# Tuning a minibinder against a PdaC domain protein

The starting design was a 70-residue helical minibinder, modelled against the strands and neighbouring loops of a deacetylase PdaC domain-containing protein from Xanthomonadaceae. All structures and binding effects described here were predicted by computer, and none was measured in a laboratory.

Target sequence: MNRLVWGSSAAAVLLLALAGCKQDEQAVPATPAAEPVQAPVAAAPAAAELSDVIENTPSYVIGISYPPAAAKYPGLAAALSEYAGHAKADLLKSVSELGNDKPTAPYELSLAFDMLVETPAVVAVSADGSSYTGGAHGQPLVARFVWLPEQQRLLKAEDLVASAKGWQAISDFTEDKLLEQATVRAQGEDMSPEEQQAQVRNLSKMIDEGTAADATNFSQFQPVMDAAGKISALRFVFPPYQVGPYSDGTQTVDVPAAVLLPHVAADYRGLFAHP

Starting binder sequence: MDNRRKLQLRILEELLKQLEEAIEKGDDEGAESAIKVIRRMMAAARREDPDDEELKKLEEELEDIEAEAE

Here is the predicted structure of the unmutated complex.
């Protein structure tokens, strides 16, 4: 009968998958991606609607949830699927490295996408989750996707602000706000004033580095909308470790449109509220 | 309810089923592993919404399962 291809196939498939072919192919410096040419990945997300995933095995749990409305925007849906696919592949790679060993606790990927904004001009989705492969806590997953339906593209930081002067202004604004936030947090702790100042000084180096004037430090952002459907601020999102230790969590700074507009590329100025 | 919360609750429900199955089969290592994931996820979910009634029901279910196993 159907002699449980699961048992035999799973073992054989795992052994064949672990035969080093995939790892050897990835170790080959010349062509890791040439082959799968990315076309298969792109095609799969475009062909299939976003479907929630819950996979529960003795070695791992994977949970991925999508906002249903994202299916209306195929380019956005493809970006979400690609992000989730990479996170899942990384988790499964860690599981495969256990071989036949059982982990002390199951590995876990938990990734939720949520619709933050849906207007004719601007659609924004958050990705928030964690990937646990042992240790005291999971690795945070934090991303933001801003889709422009009329332009059929994701809004990227480097396209939004192209000038070094613009990034310096954003850097200065965000650094000032994050230092203020760090000072307020230190005052809320049971510490002497000297200890509070020492804590803020220690954090100031991380903040300075994490907000350095470069688009790569500001790649995660979401729009804050006014009642007229215009962007009144961009909320820049700094995952754990970028501007503080893991225990400080994800931090954000709202940069008002007034600060941004002198530096926003002409193609995107119409998205923003004007004072 | 947002999608993150829905996902958290769905995963917890599935893990509680896995825990019950492990206990029923006498798989102590599987049960212990499931409890660790469940507790980690419940702590995170509780921090995000301390008054979630659906989470409270699942936390009570875990306590009942643990009491019966001990």
């Amino acid at each position: 009968m159907n002699r449980l291809v699961w048992g035999s196939s799973a073992a054989a498939v795992l052994l064949l998958a672990l035969a080093g072919c995939k790892q050897d192919e990835q170790a080959v410096p010349a062509t890791p991606a040439a082959e799968p040419v990315q076309a298969p990945v792109a095609a799969a997300p475009a062909a299939a609607e976003l479907s929630d995933v819950i996979e529960n095995t003795p070695s791992y749990v994977i949970g991925i949830s999508y906002p249903p409305a994202a299916a209306k925007y195929p380019g956005l849906a493809a970006a979400l699927s690609e992000y989730a696919g990479h996170a899942k592949a990384d988790l499964l790679k860690s599981v495969s490295e256990l071989g036949n060993d059982k982990p002390t606790a199951p590995y876990e990927l938990s990734l939720a996408f949520d619709m933050l904004v849906e207007t004719p001009a601007v659609v924004a989705v958050s990705a928030d989750g964690s990937s646990y492969t042992g240790g005291a806590h999971g690795q945070p997953l934090v991303a933001r996707f801003v889709w422009l339906p009329e332009q059929q593209r994701l809004l990227k930081a480097e396209d939004l602000v192209a000038s070094a002067k613009g990034w310096q202004a954003i850097s200065d604004f965000t650094e000032d706000k994050l230092l203020e936030q760090a000072t307020v947090r230190a005052q809320g702790e049971d510490m002497s004033p000297e200890e509070q100042q020492a804590q803020v000084r220690n954090l100031s180096k991380m903040i300075d580095e994490g907000t350095a004037a470069d688009a790569t430090n500001f790649s995660q952002f979401q729009p804050v909308m006014d009642a007229a459907g215009k962007i009144s601020a961009l909320r820049f999102v700094f995952p754990p470790y970028q501007v503080g230790p893991y225990s400080d969590g994800t931090q954000t700074v709202d940069v008002p449109a007034a600060v941004l507009l002198p530096h926003v590329a002409a193609d995107y100025r119409g998205l923003f509220a004007h004072p | 309810m947002d999608n993150r919360r829905k996902l958290q609750l769905r995963i917890l429900e599935e893990l509680l089923k896995q825990l019950e199955e492990a206990i029923e089969k006498g798989d102590d290592e599987g049960a212990e592993s499931a409890i660790k994931v469940i507790r980690r996820m419940m702590a995170a979910a509780r921090r995000e919404d301390p008054d979630d009634e659906e989470l409270k029901k699942l936390e009570e279910e875990l306590e009942d399962i643990e009491a019966e196993a001990e």

The binder's first helix lay against the target's strands. Its Leu7 rested on a patch formed by target Gly63, Ile64, Ser65, Leu111 and Ala112, with Ile11 also covering Gly63. On one side, binder Asn3 hydrogen-bonded to the backbone of target Phe113. On the other, binder Arg10 formed a salt bridge with target Asp52 and, together with Glu14, leaned on Ile54, while binder Leu15 and Gln18 met target Asn56.

From the second helix, Val37 touched target Pro106 and Met41 touched target Glu108. Binder Arg40 paired with that same glutamate and lay against target Tyr132.

Each variant was compared with the reference, meaning the best design up to that point, initially the starting design. Mutations always refer to binder residues.

## The first helix and the target's strands

Once Gln8Arg was introduced, the design was predicted to bind neither more tightly nor more weakly. Gln8 had no lasting contact with the target, and the longer arginine only grazed target Ser110. The added charge apparently found no useful partner, and the mutation was not kept.

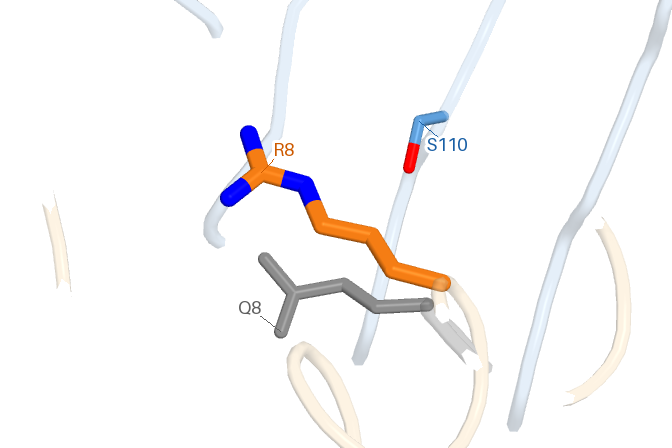
Gln8Arg beside target Ser110, with the old side chain in gray, the new one in orange and target residues in blue. The close-ups each come from a single predicted structure, whose polar contacts are dashed; a bond that most other predictions lack is treated as absent in the text.

For the binder carrying Arg4Glu/Glu29Asp, the computed association was on par with the reference. Arg4 had skimmed target Ala112, Asp128 and Gly129, whereas Glu4 lay against Asp128 and hydrogen-bonded to the Gly129 backbone. Binder Asn3 gained a hydrogen bond to target Asp114, and on the second helix, position 29 lost its faint contact with target Lys102. Placing a carboxylate beside Asp128 may have offset the new bonds. Neither mutation was retained.

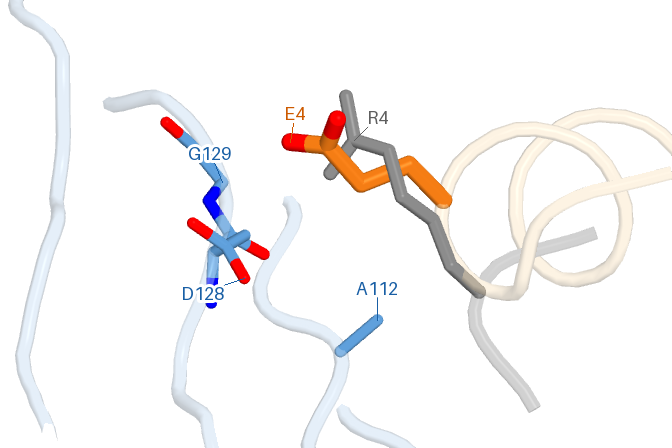
Arg4Glu with target Ala112, Asp128 and Gly129.

Predicted binding, given Asn3Asp/Leu7Ser, dropped steeply. The variant could not be placed reliably on the target, so its contacts were unknown. Aspartate lacks the amide donor with which Asn3 may have bonded to the target's Phe113 backbone, and a small, polar serine would cover little of leucine's patch. Either change could have been responsible, and both were discarded.

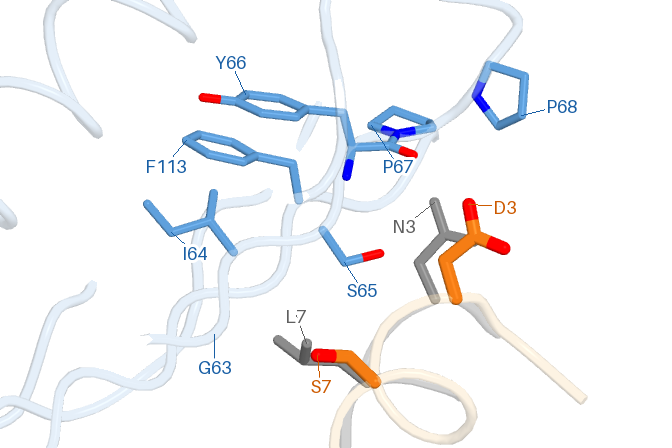
Asn3Asp/Leu7Ser laid onto the earlier design's pose, near target Gly63, Ile64, Ser65 and Phe113.

Once Lys replaced Leu in Leu7Lys, the design became a much weaker binder in the prediction, again without a dependable pose. This time the loss belonged to position 7 alone. Leucine had covered a largely nonpolar patch, where burying a charged amine would probably be costly. The reference kept its leucine.

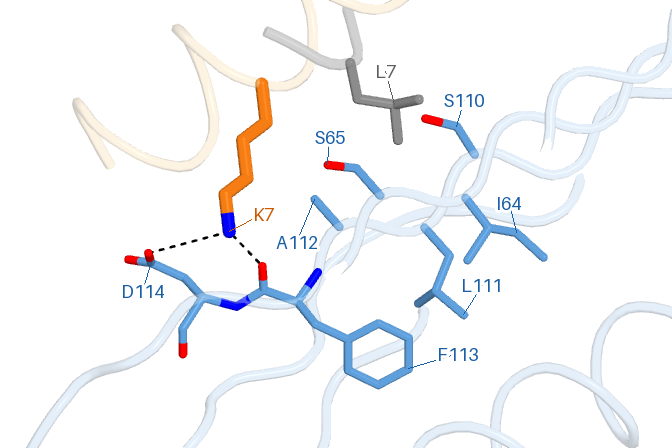
Leu7Lys among target Ile64, Ser65, Leu111 and Ala112.

For the Leu7Ala/Glu14Arg variant, modelled association was strongly disfavored relative to the reference, and no convincing arrangement emerged. Alanine is nonpolar but short, so the result suggested that position 7 needed bulk as well. However, the charge reversal at position 14, which had rested on target Ile54, could also have contributed. The pair was set aside.

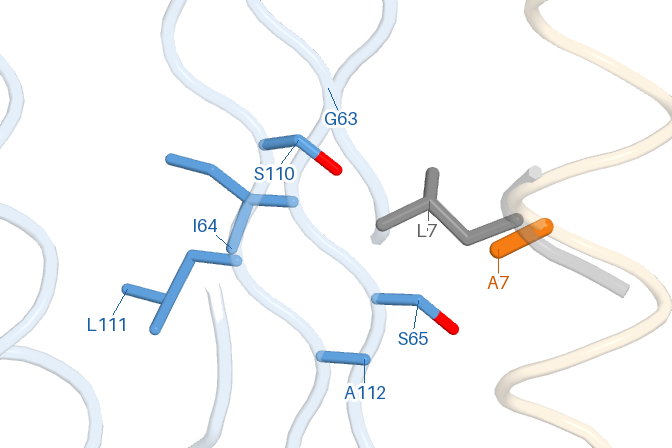
Leu7Ala laid onto the earlier design's pose, with target Gly63, Ile64, Ser65, Leu111 and Ala112.

## The second helix and the Pro106 loop

Computed binding, given Arg40Tyr, stayed level. The tyrosine gave up the salt bridge to target Glu108, remained against Tyr132 and reached Ala105 and Pro106. The binder also shifted: its Asn3 exchanged the bond to target Phe113 for one to Asp114, and its Ile11 met target Val61. New packing seemed to balance what was lost, and Arg40 stayed.

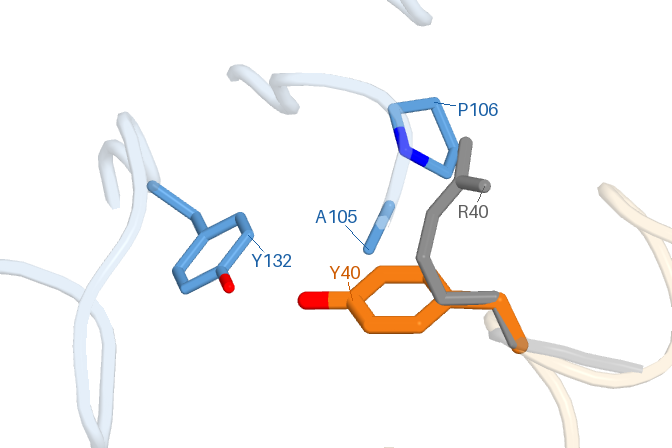
Arg40Tyr with target Ala105, Pro106 and Tyr132, the old binder laid onto the new pose.

Once Ser33Leu was introduced, expected binding was neither tighter nor weaker. Serine had only brushed target Pro106, while leucine settled against it. A nonpolar side chain suits a proline ring, but the added contact brought no evident advantage and the mutation was not adopted.

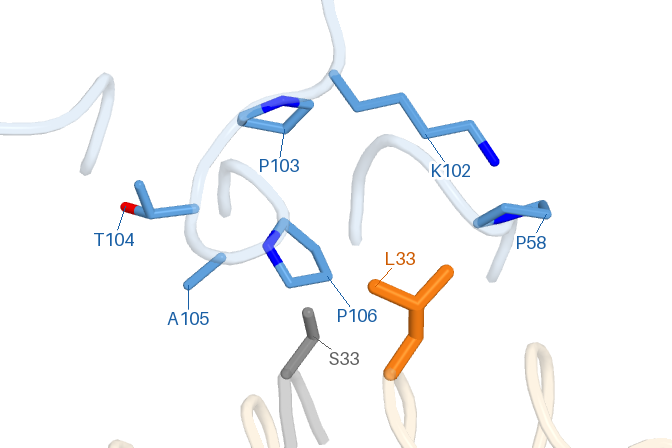
Ser33Leu beside target Pro58 and the stretch from Lys102 to Pro106.

## The surface around Ala112 and the Lys102 edge

For the binder carrying Arg4Phe, predicted association was favored over the reference. Where arginine had made only glancing contacts, the ring lay on target Ser110, Ala112 and Gly129. Binder Leu7 also reached Ser110, and Asn3 added a hydrogen bond to target Asp114. Such small target residues plausibly left a shallow surface suited to a flat ring. The Glu4 variant had gained the same Asp114 bond without benefit, which pointed to packing as the likelier cause. Arg4Phe was carried into the new reference.

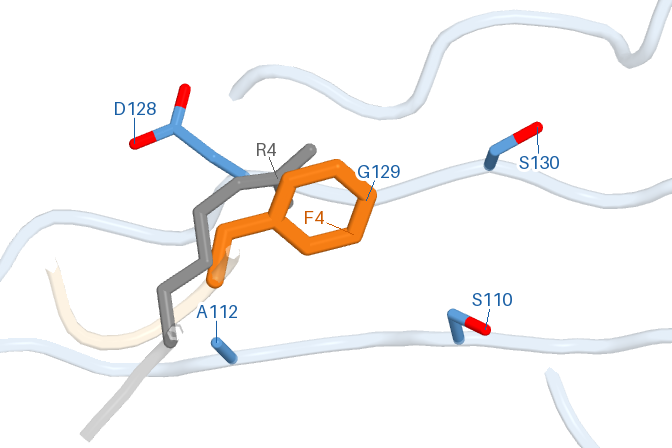
Arg4Phe with target Ser110, Ala112, Asp128, Gly129 and Ser130.

Modelled binding, given Glu29Asp alone, held steady. In the Phe4 reference, Glu29 formed a salt bridge with target Lys102, and the shorter aspartate preserved it. Either acid appeared able to reach the flexible lysine, so the reference was unchanged.

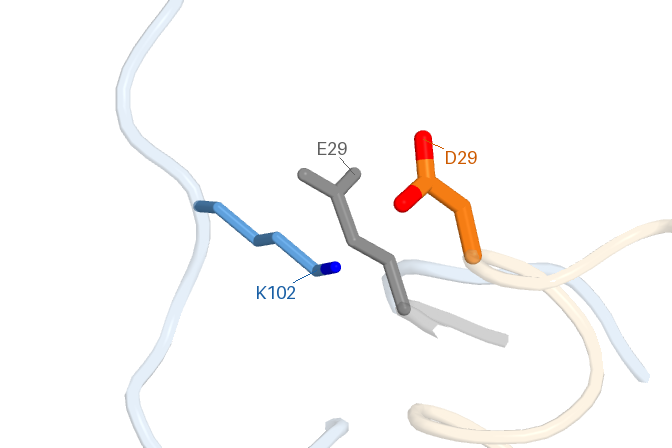
Glu29Asp and target Lys102.

Once Leu7Phe/Gln8Arg was introduced, the design became a far tighter binder by prediction. Phe7 covered target Gly63, Ile64, Ser65, Leu111 and Ala112 as leucine had, though no longer Ser110. Arg8, replacing a glutamine with no stable contact, merely brushed target Ser130. Elsewhere, binder Phe4 gained packing against target Asp128, Ile11 against Ile54 and Arg40 against Glu108, while Asn3 lost its bond to Asp114.

A broad ring may have filled the space over the target's glycine more fully than leucine did. Gln8Arg had been neutral earlier, making Phe7 the likelier contributor, but Leu7Phe was never tested alone. Both mutations joined Phe4 in the reference.

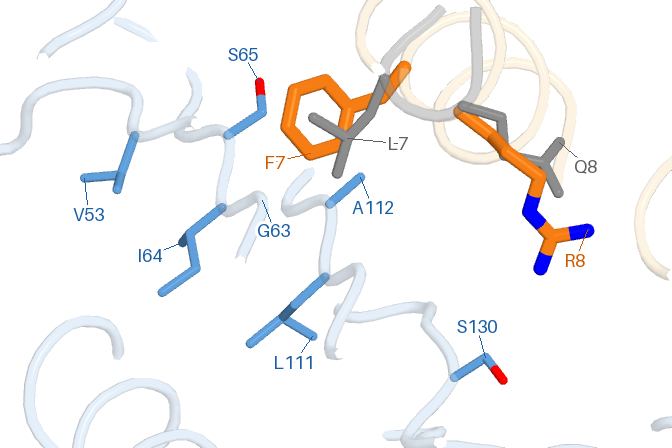
Leu7Phe/Gln8Arg with target Gly63, Ile64, Ser65, Leu111, Ala112 and Ser130.

## Along the length of the second helix

For the binder carrying Gly30Trp, computed association matched that of the reference. Glycine had made no regular contact, whereas tryptophan lay against target Asn56. Binder Phe7 also picked up target Ile54, and Ser33 met target Pro58. These extra contacts did not explain the flat result, and Gly30 remained.

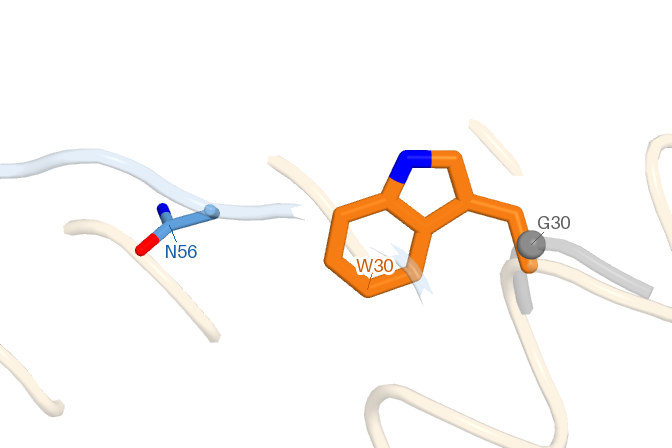
Gly30Trp next to target Asn56.

Predicted binding, given Ala44Glu, rose. Alanine had not engaged the target, but the longer glutamate hydrogen-bonded to target Ser130 and to the backbone of Gly138 in a loop. A carboxylate can accept bonds from both a hydroxyl and a backbone amide, and this probably gave the second helix another anchor. Although binder Arg40 lost its packing against target Glu108, their salt bridge survived. Ala44Glu entered the reference.

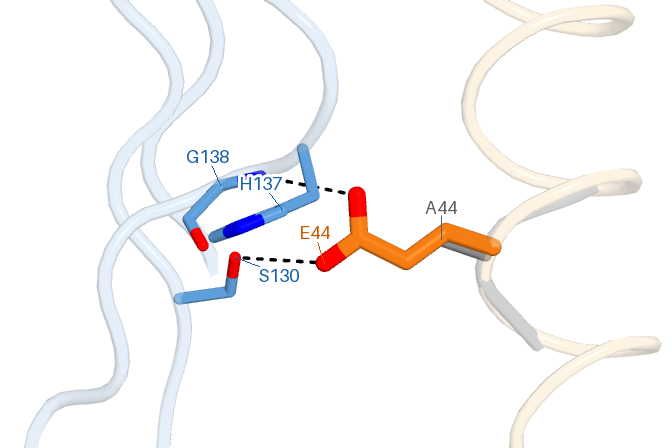
Ala44Glu with target Ser130, His137 and Gly138.

Once Glu29Asp was introduced on this background, the model indicated neither tighter nor weaker binding. Glu29 now only skirted target Pro58 and Lys102, and aspartate had no persistent contact at all. The position seemed too peripheral for the shortening to matter, and glutamate was retained.

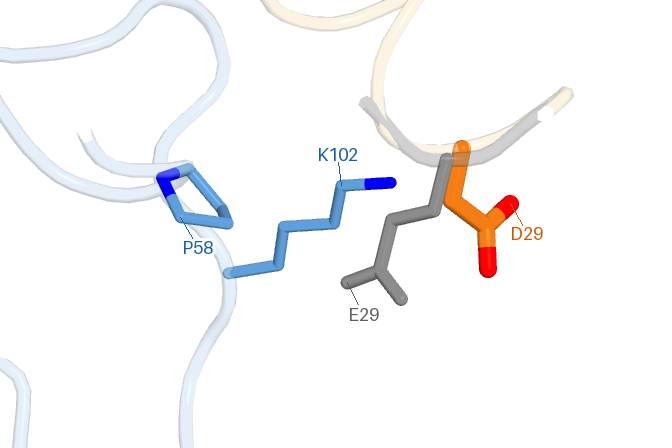
Glu29Asp with target Pro58 and Lys102.

For the binder carrying Gly30Trp/Ser33Ile, predicted association was heavily disfavored relative to the reference. Gly30 had been clear of the target and Ser33 had rested on target Pro58, but the variant gave no trustworthy pose for comparison. Trp30 and Leu33 had each been tolerated in earlier designs, so bulk at one site was an unlikely explanation. Large residues a helical turn apart may have crowded each other, or the beta-branched isoleucine may have fitted poorly. Neither mutation was kept.

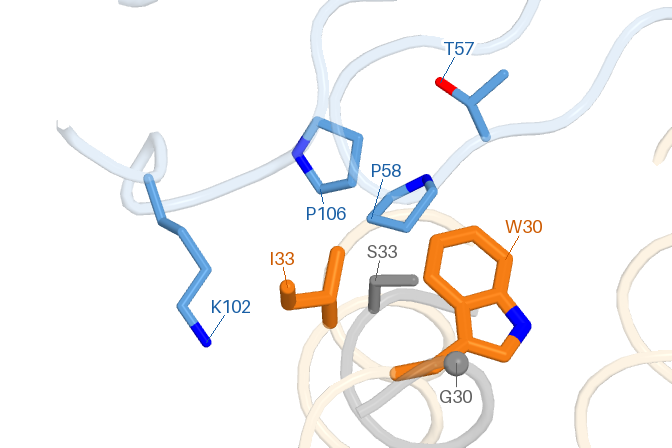
Gly30Trp/Ser33Ile with target Thr57, Pro58, Lys102 and Pro106.

## The interface as a whole

The best design carried Arg4Phe/Leu7Phe/Gln8Arg/Ala44Glu. It was predicted to bind far better than the starting design, with a confidently modelled interface.

Final binder sequence: MDNFRKFRLRILEELLKQLEEAIEKGDDEGAESAIKVIRRMMAEARREDPDDEELKKLEEELEDIEAEAE

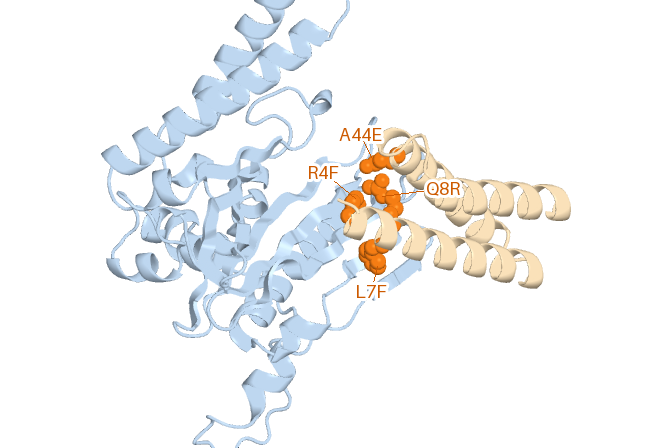
The final complex, with the target in pale blue, the binder in pale orange and side chains that differ from the start as orange spheres.

Against this target, the predictions favored aromatic rings at binder positions 4 and 7, lying over the small residues of the target's strands around Gly63, Ala112 and Gly129. Nonpolar Ile11, Leu15 and Val37 of the binder extended that packing. Around it, a glutamate at position 44 was favored for reaching target Ser130 and Gly138, while binder Asn3, Arg10, Gln18 and Arg40 kept polar links to target Phe113, Asp52, Asn56 and Glu108, respectively.

The predictions offered little reward for shortening the acid at position 29, placing tyrosine at 40, or enlarging 30 or 33 singly. They argued against combining Trp30 with Ile33, against lysine at position 7 and, less certainly, against small side chains there, where a large, nonpolar residue was preferred.